Substitutions in a minibinder against the NrdR ATP-cone domain

The target is the ATP-cone domain of the transcriptional repressor NrdR from Streptococcus pneumoniae.

Target sequence: LVVVKKDGTREQFSRDKIFNGIIRSAQKRPVSSDEINMVVNRIEQKLRGRNENEIQSEDIGSLVMEELAELDEITYVRFASVYRSFKDVSE

Starting binder sequence: SNIVFTLRFTFEYKGTTYIVKVLADEDGILTLRVLDKNENLLFEKKISRDVFLEALDGAETVREAAVNLAIRFYFEGQ

Co-folded model of the target and the binder:
């Protein structure tokens, strides 16, 4: 499974990269490593279930934000602010 | 610059209703705005990502973090 980045470069899909990105955003939050592992597992299954050889890095970021919005709102906003792939947040 | 991220919350301060916004553009520059209930702009300031993340760390909700920024920079003049 190959990830196509914004600049057109390609790299191998890495669940560790996704996990570490979420860990950094979840610092000091009541979010366990087990919960983060389950999020990464769901993302990987969704991506591999597309039956495609290449995926866009933006699609990974979007899936992460969908999962984090349900997991912890502050973790979501921290992640979104760093990766610049955003949804509006309001009351 | 194109705005790619917006937080928007209403809040009360000393009995008056305000709106706080935090906007990020495509370059990652963050802007704090405070508006009155009719959406007239009262205050605008560019803030660093570190300031924003610190506010998130000190809050239990995103709303609380945004309101604390409005209090800190507009009402308390920091």
């Amino acid at each position: 499974l190959v990830v196509v980045k914004k600049d057109g470069t390609r790299e191998q899909f890495s669940r560790d990269k996704i996990f570490n990105g979420i860990i950094r955003s979840a610092q000091k939050r009541p979010v366990s490593s087990d919960e983060i592992n389950m999020v990464v597992n769901r993302i990987e299954q969704k991506l591999r279930g597309r039956n495609e050889n290449e995926i866009q890095s933006e699609d990974i970021g979007s899936l992460v934000m969908e999962e984090l919005a349900e997991l912890d709102e502050i973790t979501y906003v921290r992640f979104a602010s760093v990766y610049r792939s955003f949804k509006d947040v309001s009351e | 610059s194109n705005i790619v991220f917006t937080l928007r919350f209403t809040f009360e301060y000393k009995g008056t209703t305000y709106i706080v916004k935090v906007l990020a553009d495509e370059d990652g520059i963050l802007t704090l705005r405070v508006l009155d209930k009719n959406e007239n702009l009262l205050f605008e300031k560019k803030i660093s990502r570190d300031v924003f993340l610190e506010a998130l760390d000190g809050a239990e909700t995103v709303r609380e973090a945004a309101v604390n920024l409005a209090i800190r920079f507009y009402f308390e003049g920091q």

All structures and outcomes here come from computed predictions, and none has been measured.

The first mutant, p.Ala24Gln in the binder's second strand, is expected to strengthen the complex with the target. Ala24 has no steady contact with the target, whereas Gln24 rests against target Ser81 and hydrogen bonds to it, including to its backbone. The longer side chain and its amide probably reach polar groups that a methyl cannot. This mutant becomes the best design so far.

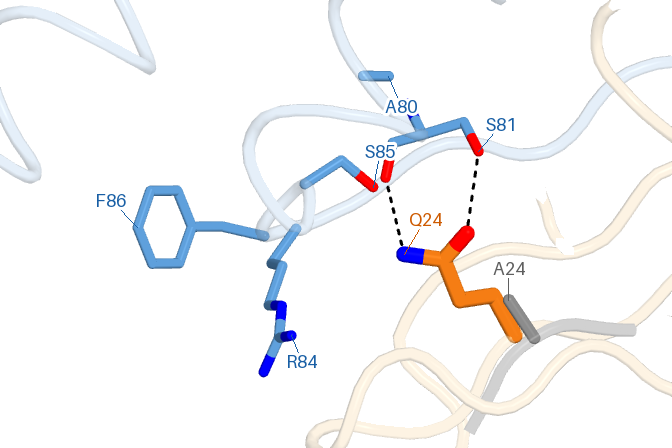
Close-up of p.Ala24Gln, with the old side chain in gray, the new one in orange and target residues, including Ala80, Ser81 and Arg84, in blue. The close-ups each come from a single predicted structure, whose polar contacts are dashed; some don't hold up in repeat predictions, and the text doesn't count them.

Carrying p.Phe5Asn in its first strand, the binder is predicted to bind much like the best design so far. Phe5 lies against target Val77 and Ala80, while Asn5 meets target Ser85 and Phe86 and hydrogen bonds to the Phe86 backbone. Binder Thr6 also gains backbone pairing with target Val89, but Gln24 loses part of its hold on target Ser81. Gains and losses seem to cancel, and Phe5 stays.

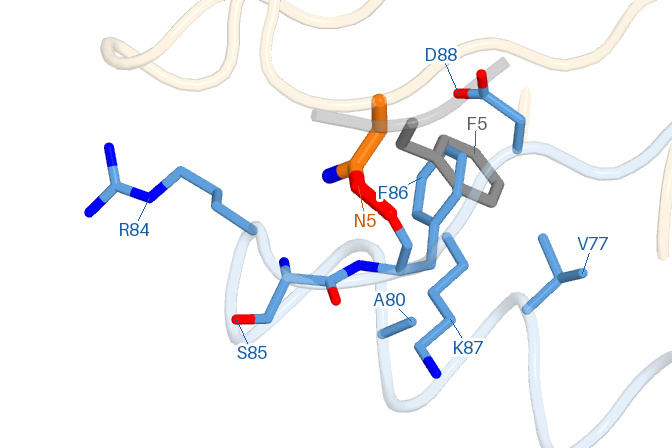
Close-up of p.Phe5Asn with target Val77, Ala80, Ser85 and Phe86.

Taken as a pair, p.Phe5Asn/p.Thr10Arg may well leave predicted binding level with the best design so far. This time Asn5 trades the ring's nonpolar contacts for hydrogen bonds to target Arg84 and the Ala80 backbone. Further along the first strand, neither threonine nor arginine at position 10 holds a steady contact, so the added charge has no evident partner. The pair is set aside.

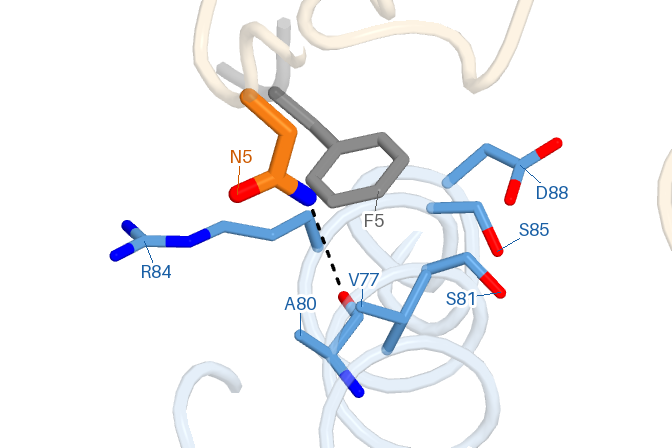
The p.Phe5Asn substitution with target Val77, Ala80, Ser81 and Arg84.

Scoring p.Glu60Arg suggests unchanged binding to the target. This binder loop position only grazes target Arg29 and Ile74 with either side chain, which may be why even a charge reversal matters so little. Glu60 is retained.

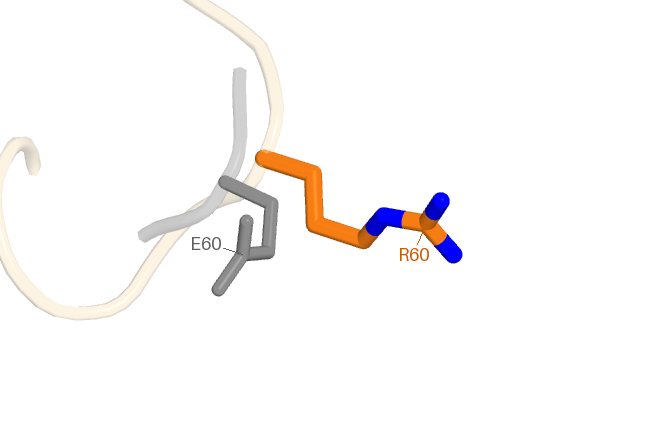
Close-up of p.Glu60Arg, with no target residue near enough to be drawn.

The substitution p.Val62Tyr is expected to weaken the complex greatly. Val62, in the binder's second helix, sits against Glu73, Ile74 and Val77 on a target helix. With tyrosine, the binder cannot be placed reliably on the target. A likely reading is that a site suited to a small branched side chain has no room for an aromatic ring. Val62 stays.

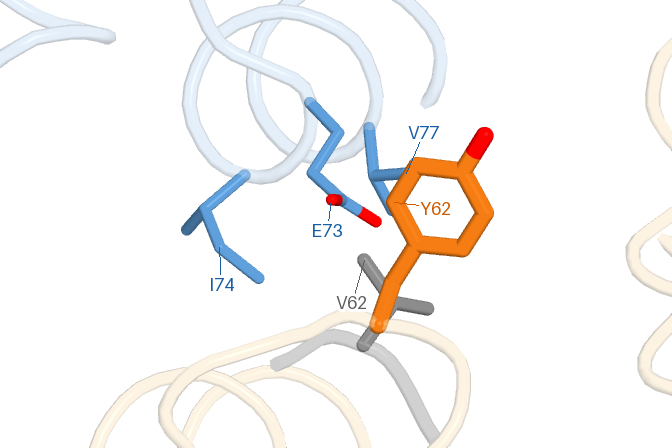
Close-up of p.Val62Tyr with target Glu73, Ile74 and Val77.

With p.Thr6Tyr in the first strand, modelled binding is probably no different from that of the best design so far. Neither residue makes a steady target contact in this comparison. The binder shifts, with Gln24 exchanging a hydrogen bond to target Ser81 for one to Ser85, but the rearrangement brings no apparent benefit. Thr6 is kept.

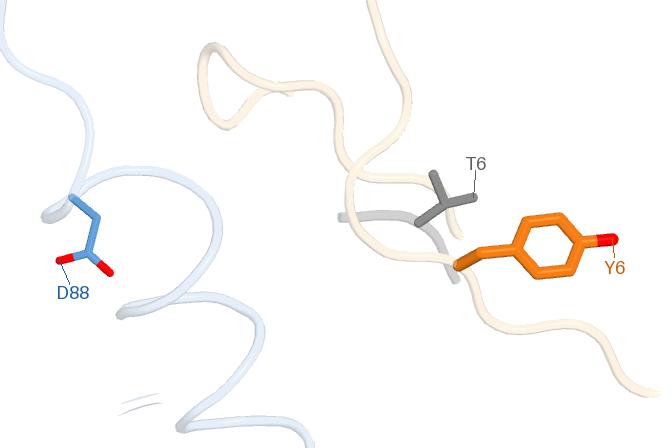
Close-up of p.Thr6Tyr with target Asp88.

The double mutant p.Phe5Asn/p.Leu53Asp is predicted to bind more tightly than the best design so far. In the binder's first helix, Leu53 leans on target Arg78 and Val82; Asp53 instead forms a salt bridge with Arg78, answering its positive charge. Asn5 hydrogen bonds to the backbone of target Ala80 and touches Phe86. Since p.Phe5Asn alone is neutral, the gain probably depends on Asp53, though the two may cooperate. Both join Gln24 in the best design so far.

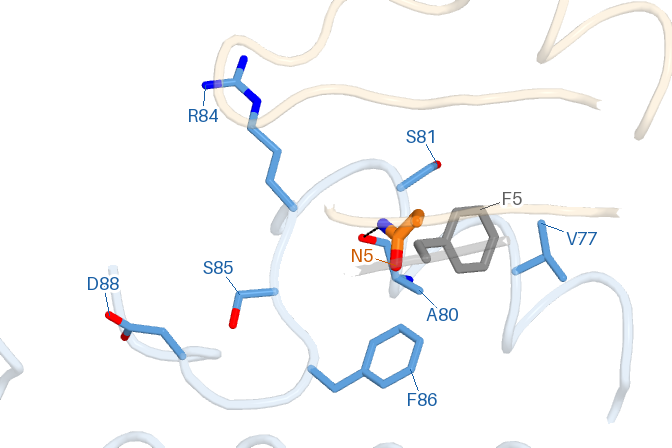
The p.Phe5Asn substitution with target Val77, Ala80, Arg84 and Phe86.

Modelling p.Arg49Lys suggests poorer binding to the target. Arg49, in the first helix, lies against target Ser81 and hydrogen bonds to it, backbone included. Lys49 only makes a packing contact with target Val82. Both side chains are positive, so the reach and hydrogen bond geometry of the guanidinium group seem to matter beyond its charge. Arg49 is retained.

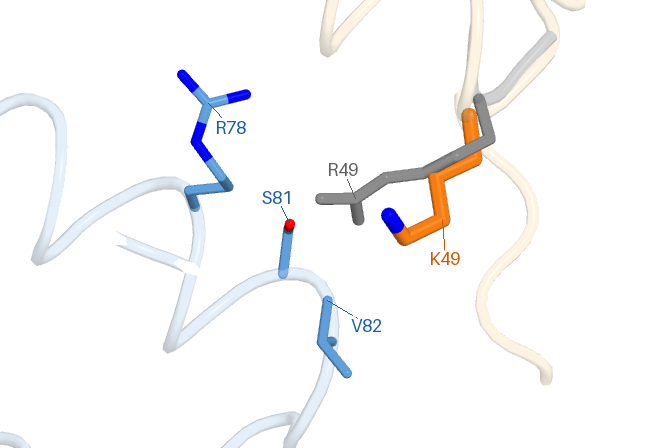
Close-up of p.Arg49Lys with target Arg78, Ser81 and Val82.

The pair p.Asn5Phe/p.Gln24Leu is expected to weaken the complex. Phe5 touches target Ala80 and Ser81, and Leu24 still meets Ser81, but the hydrogen bonds from the original amides to the backbones of those residues are gone. Nonpolar contact appears to be a poor replacement. The earlier tolerance at position 5 casts suspicion on Leu24, although this mutant does not separate the two. Neither is kept.

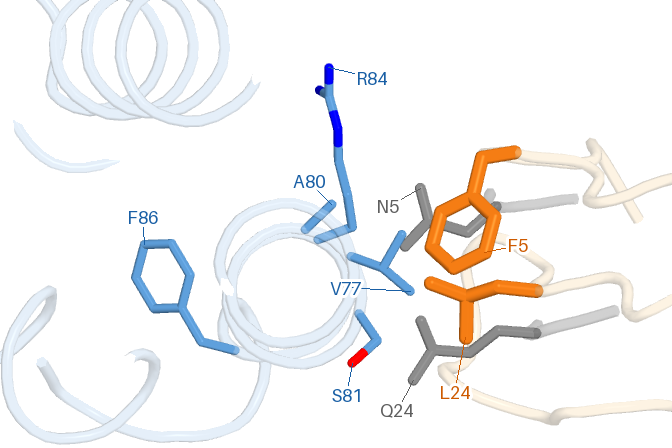
Close-up of p.Asn5Phe/p.Gln24Leu with target Ala80, Ser81, Arg84 and Phe86.

Carrying p.Gln24Thr, the binder is predicted to be far weaker than the best design so far. Gln24 hydrogen bonds to the backbone of target Ser81, while the threonine mutant has no dependable bound arrangement. Threonine is polar too, but it is shorter and branches next to the main chain, so it probably cannot span the same gap. Gln24 stays.

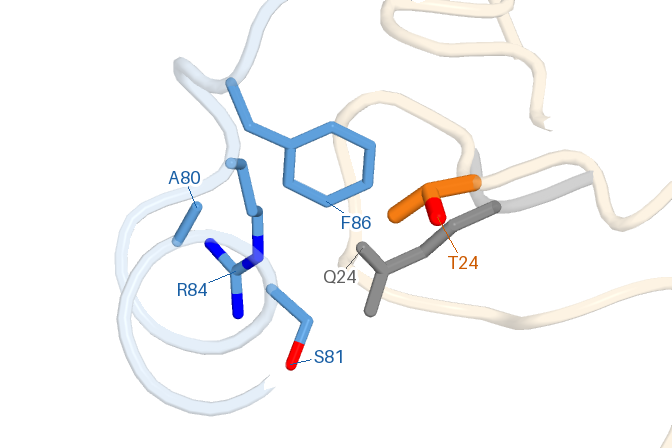
Close-up of p.Gln24Thr with target Ala80, Ser81, Arg84 and Phe86.

Taken together, p.Val4Asp/p.Asp53Tyr gives much weaker computed binding than the best design so far. The substitutions replace a first-strand valine that rests on target Arg84 and the aspartate that pairs with target Arg78. The resulting complex is too uncertain to supply new contacts. Tyrosine cannot form the salt bridge, but either substitution could be responsible, and both are dropped.

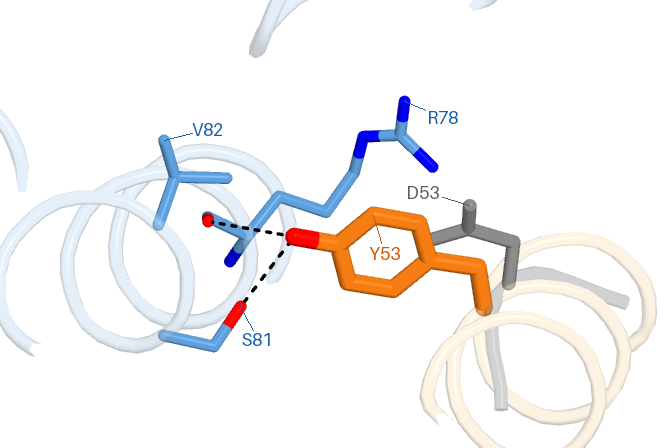
The p.Asp53Tyr substitution with target Arg78, Ser81 and Val82.

Scoring p.Val4Glu/p.Asp27Pro suggests much poorer binding. Glu4 gives up the valine's contact with target Arg84 and lies near target Asp88, where like charges should repel. Binder loop position 27 only brushes the target before and after, though proline could alter the loop's shape. Binder Arg49 also loses some of its contact with target Ser81. These effects cannot be separated, and neither substitution is carried forward.

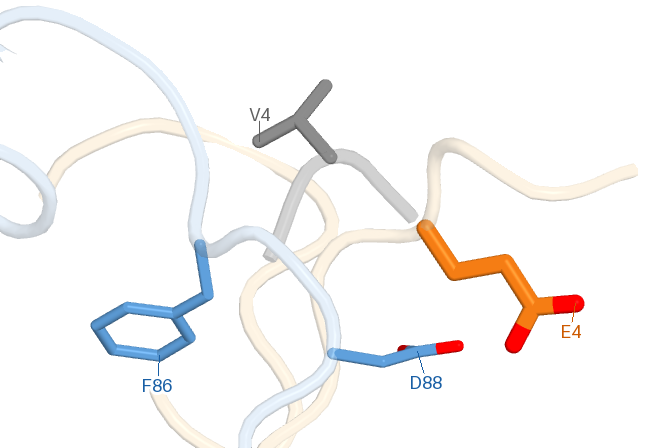
The p.Val4Glu substitution with target Phe86 and Asp88, the old binder overlaid on the new pose.

The mutant p.Asn5Phe/p.Val62Trp is expected to weaken the complex severely. It removes the Asn5 amide that bonds to the backbone of target Ala80 and puts a bulky indole where Val62 meets target Glu73, Ile74 and Val77. No trustworthy placement emerges. Crowding at position 62 would agree with the tyrosine result, although tryptophan is not tested alone. Both are discarded.

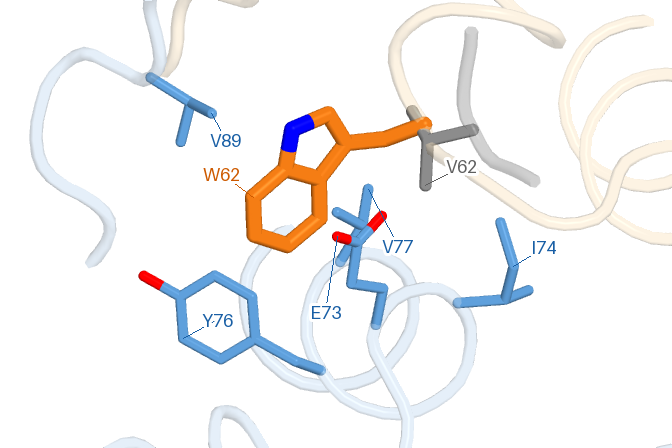
The p.Val62Trp substitution with target Glu73, Ile74, Tyr76, Val77 and Val89.

With p.Gln24His, the binder is modelled as far weaker than the best design so far. Its position on the target is unresolved, so no replacement for the glutamine's contact with target Ser81 can be identified. Histidine can donate hydrogen bonds, but its rigid ring may not present a donor where the flexible amide does. Gln24 is again retained.

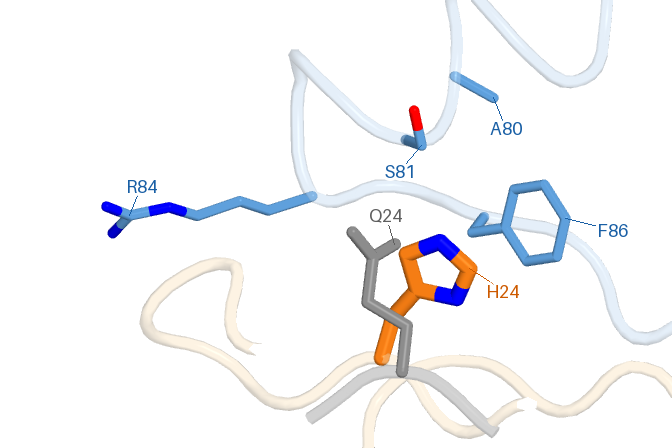
Close-up of p.Gln24His with target Ala80, Ser81, Arg84 and Phe86.

As a pair, p.Ala59Trp/p.Thr61Tyr is predicted to make binding much looser than in the best design so far. Both residues are in a binder loop, with Ala59 skimming target Arg29 and Ile74, and Thr61 skimming target Glu73 and Ile74. The aromatic mutant yields no reliable complex. The rings may crowd the target or distort the loop, but such light original contacts do not explain the loss. The loop stays as it is.

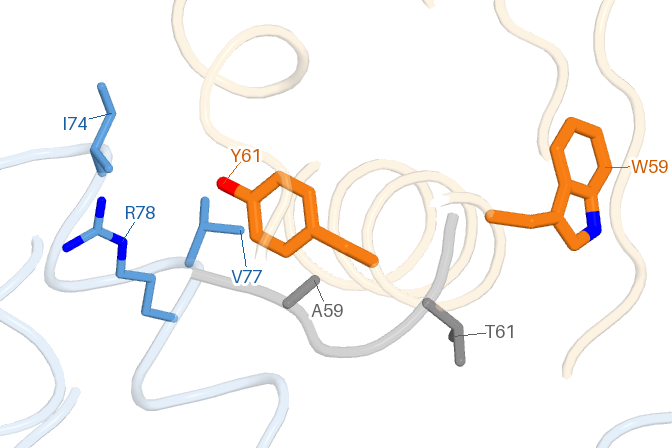
Close-up of p.Ala59Trp/p.Thr61Tyr with target Ile74, Val77 and Arg78, the old binder overlaid on the new pose.

Modelling p.Arg49Val suggests far poorer binding. The arginine's hydrogen bonds and packing at target Ser81 disappear, and Val49 finds no steady partner. Valine is short and has no side-chain donor, which fits a larger loss than with lysine, which at least reaches the target. Arg49 stays.

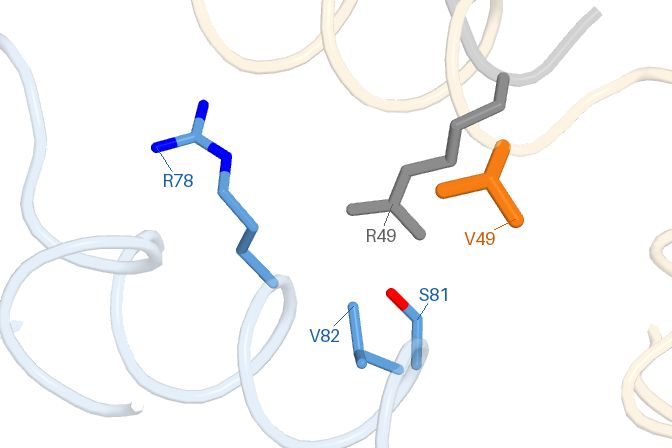
Close-up of p.Arg49Val with target Arg78, Ser81 and Val82.

The combination p.Arg49Ile/p.Leu56Tyr, both in the first helix, is expected to weaken the complex greatly. Isoleucine cannot reproduce the arginine's hydrogen bonds to target Ser81, and tyrosine replaces a leucine nestled among target Ile74, Val77 and Arg78. The mutant has no well-defined binding mode, and either change could account for that. Neither is kept.

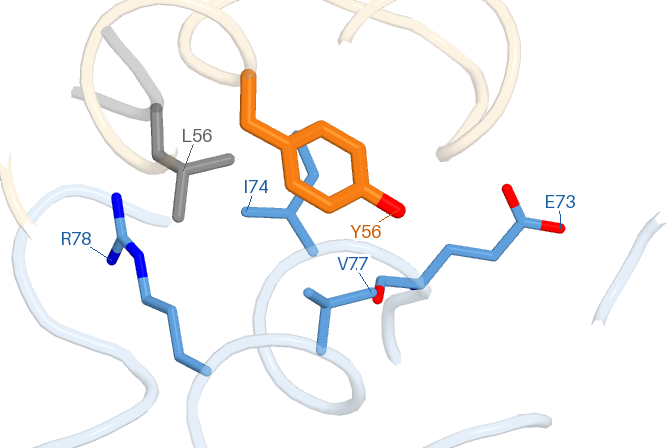
The p.Leu56Tyr substitution with target Glu73, Ile74, Val77 and Arg78.

Carrying only p.Leu56Tyr, the binder is still predicted to be far weaker than the best design so far. Its placement is again uncertain, so this substitution suffices for a large loss even with Arg49 present. The patch formed by target Ile74, Val77 and Arg78 probably fits leucine better than a longer, flat ring with a polar tip. Leu56 is retained.

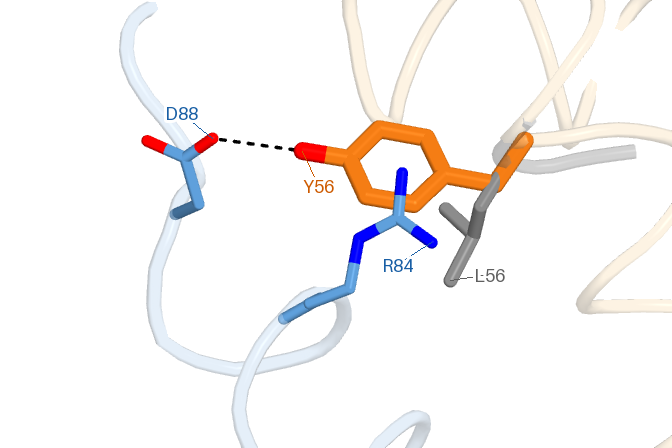
Close-up of p.Leu56Tyr with target Arg84 and Asp88, the old binder overlaid on the new pose.

Taken alone, p.Leu30Phe is predicted to give tighter binding than the best design so far. Leu30, in the third strand, has no steady target contact, whereas Phe30 reaches target Ser81. The ring plausibly fills spare space beside a residue already held by binder Gln24 and Arg49. The substitution is carried forward.

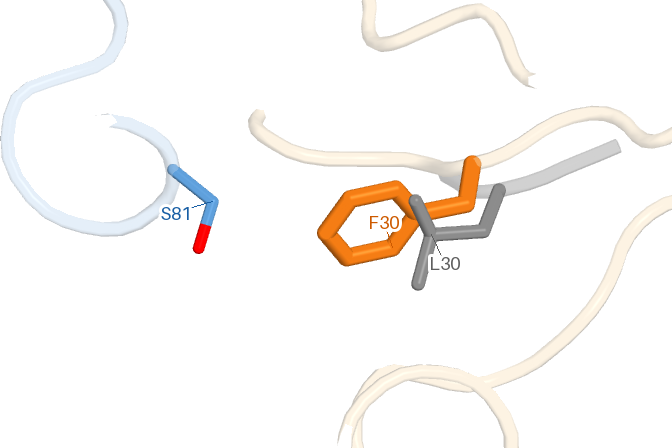
Close-up of p.Leu30Phe with target Ser81.

The best design overall is p.Phe5Asn/p.Ala24Gln/p.Leu30Phe/p.Leu53Asp. It ranks far above the starting binder in predicted binding, and its interface is modelled with moderate confidence.

Final binder sequence: SNIVNTLRFTFEYKGTTYIVKVLQDEDGIFTLRVLDKNENLLFEKKISRDVFDEALDGAETVREAAVNLAIRFYFEGQ

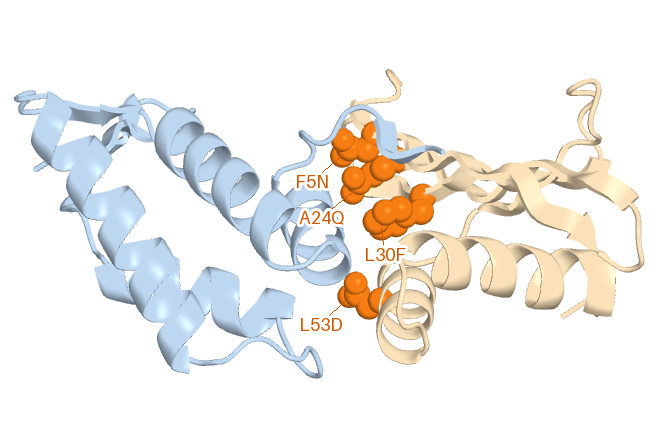
The whole final complex, with the target in pale blue, the binder in pale orange and the side chains that differ from the start as orange spheres.

The predictions favor a binder that surrounds target Ser81 with long hydrogen bond donors and close packing: glutamine at position 24, arginine at 49 and phenylalanine at 30. Along the same target helix, they favor aliphatic side chains, Leu56 and Val62, against target Ile74 and Val77. Acidic residues suit target Arg78, which forms salt bridges with binder Asp53 and Asp57, the latter also pairing with target Lys28.

In the final model, the binder's first strand runs alongside the end of the target chain. Binder Thr6 and Arg8 pair through their backbones with target Val89, binder Leu7 and Phe9 add nonpolar contact, and binder Thr10 and the second helix's Arg63 engage target Glu91. Several of these contacts vary between models or are untested by substitution. Binder Val4 and Asn5 lie against target Arg84, and positions 5, 6, 10 and 60 appear comparatively tolerant.

The predictions argue against aromatic bulk at binder positions 56 and 62, and against replacing Gln24 or Arg49, even with another polar or positive residue. Acids at position 4, proline at 27, tyrosine at 53 and large rings at 59 and 61 are also suspect, though they appear only in double mutants. Added size is favored where it seems to close a gap to the target, as at 24 and 30, and disfavored where a smaller side chain already fits.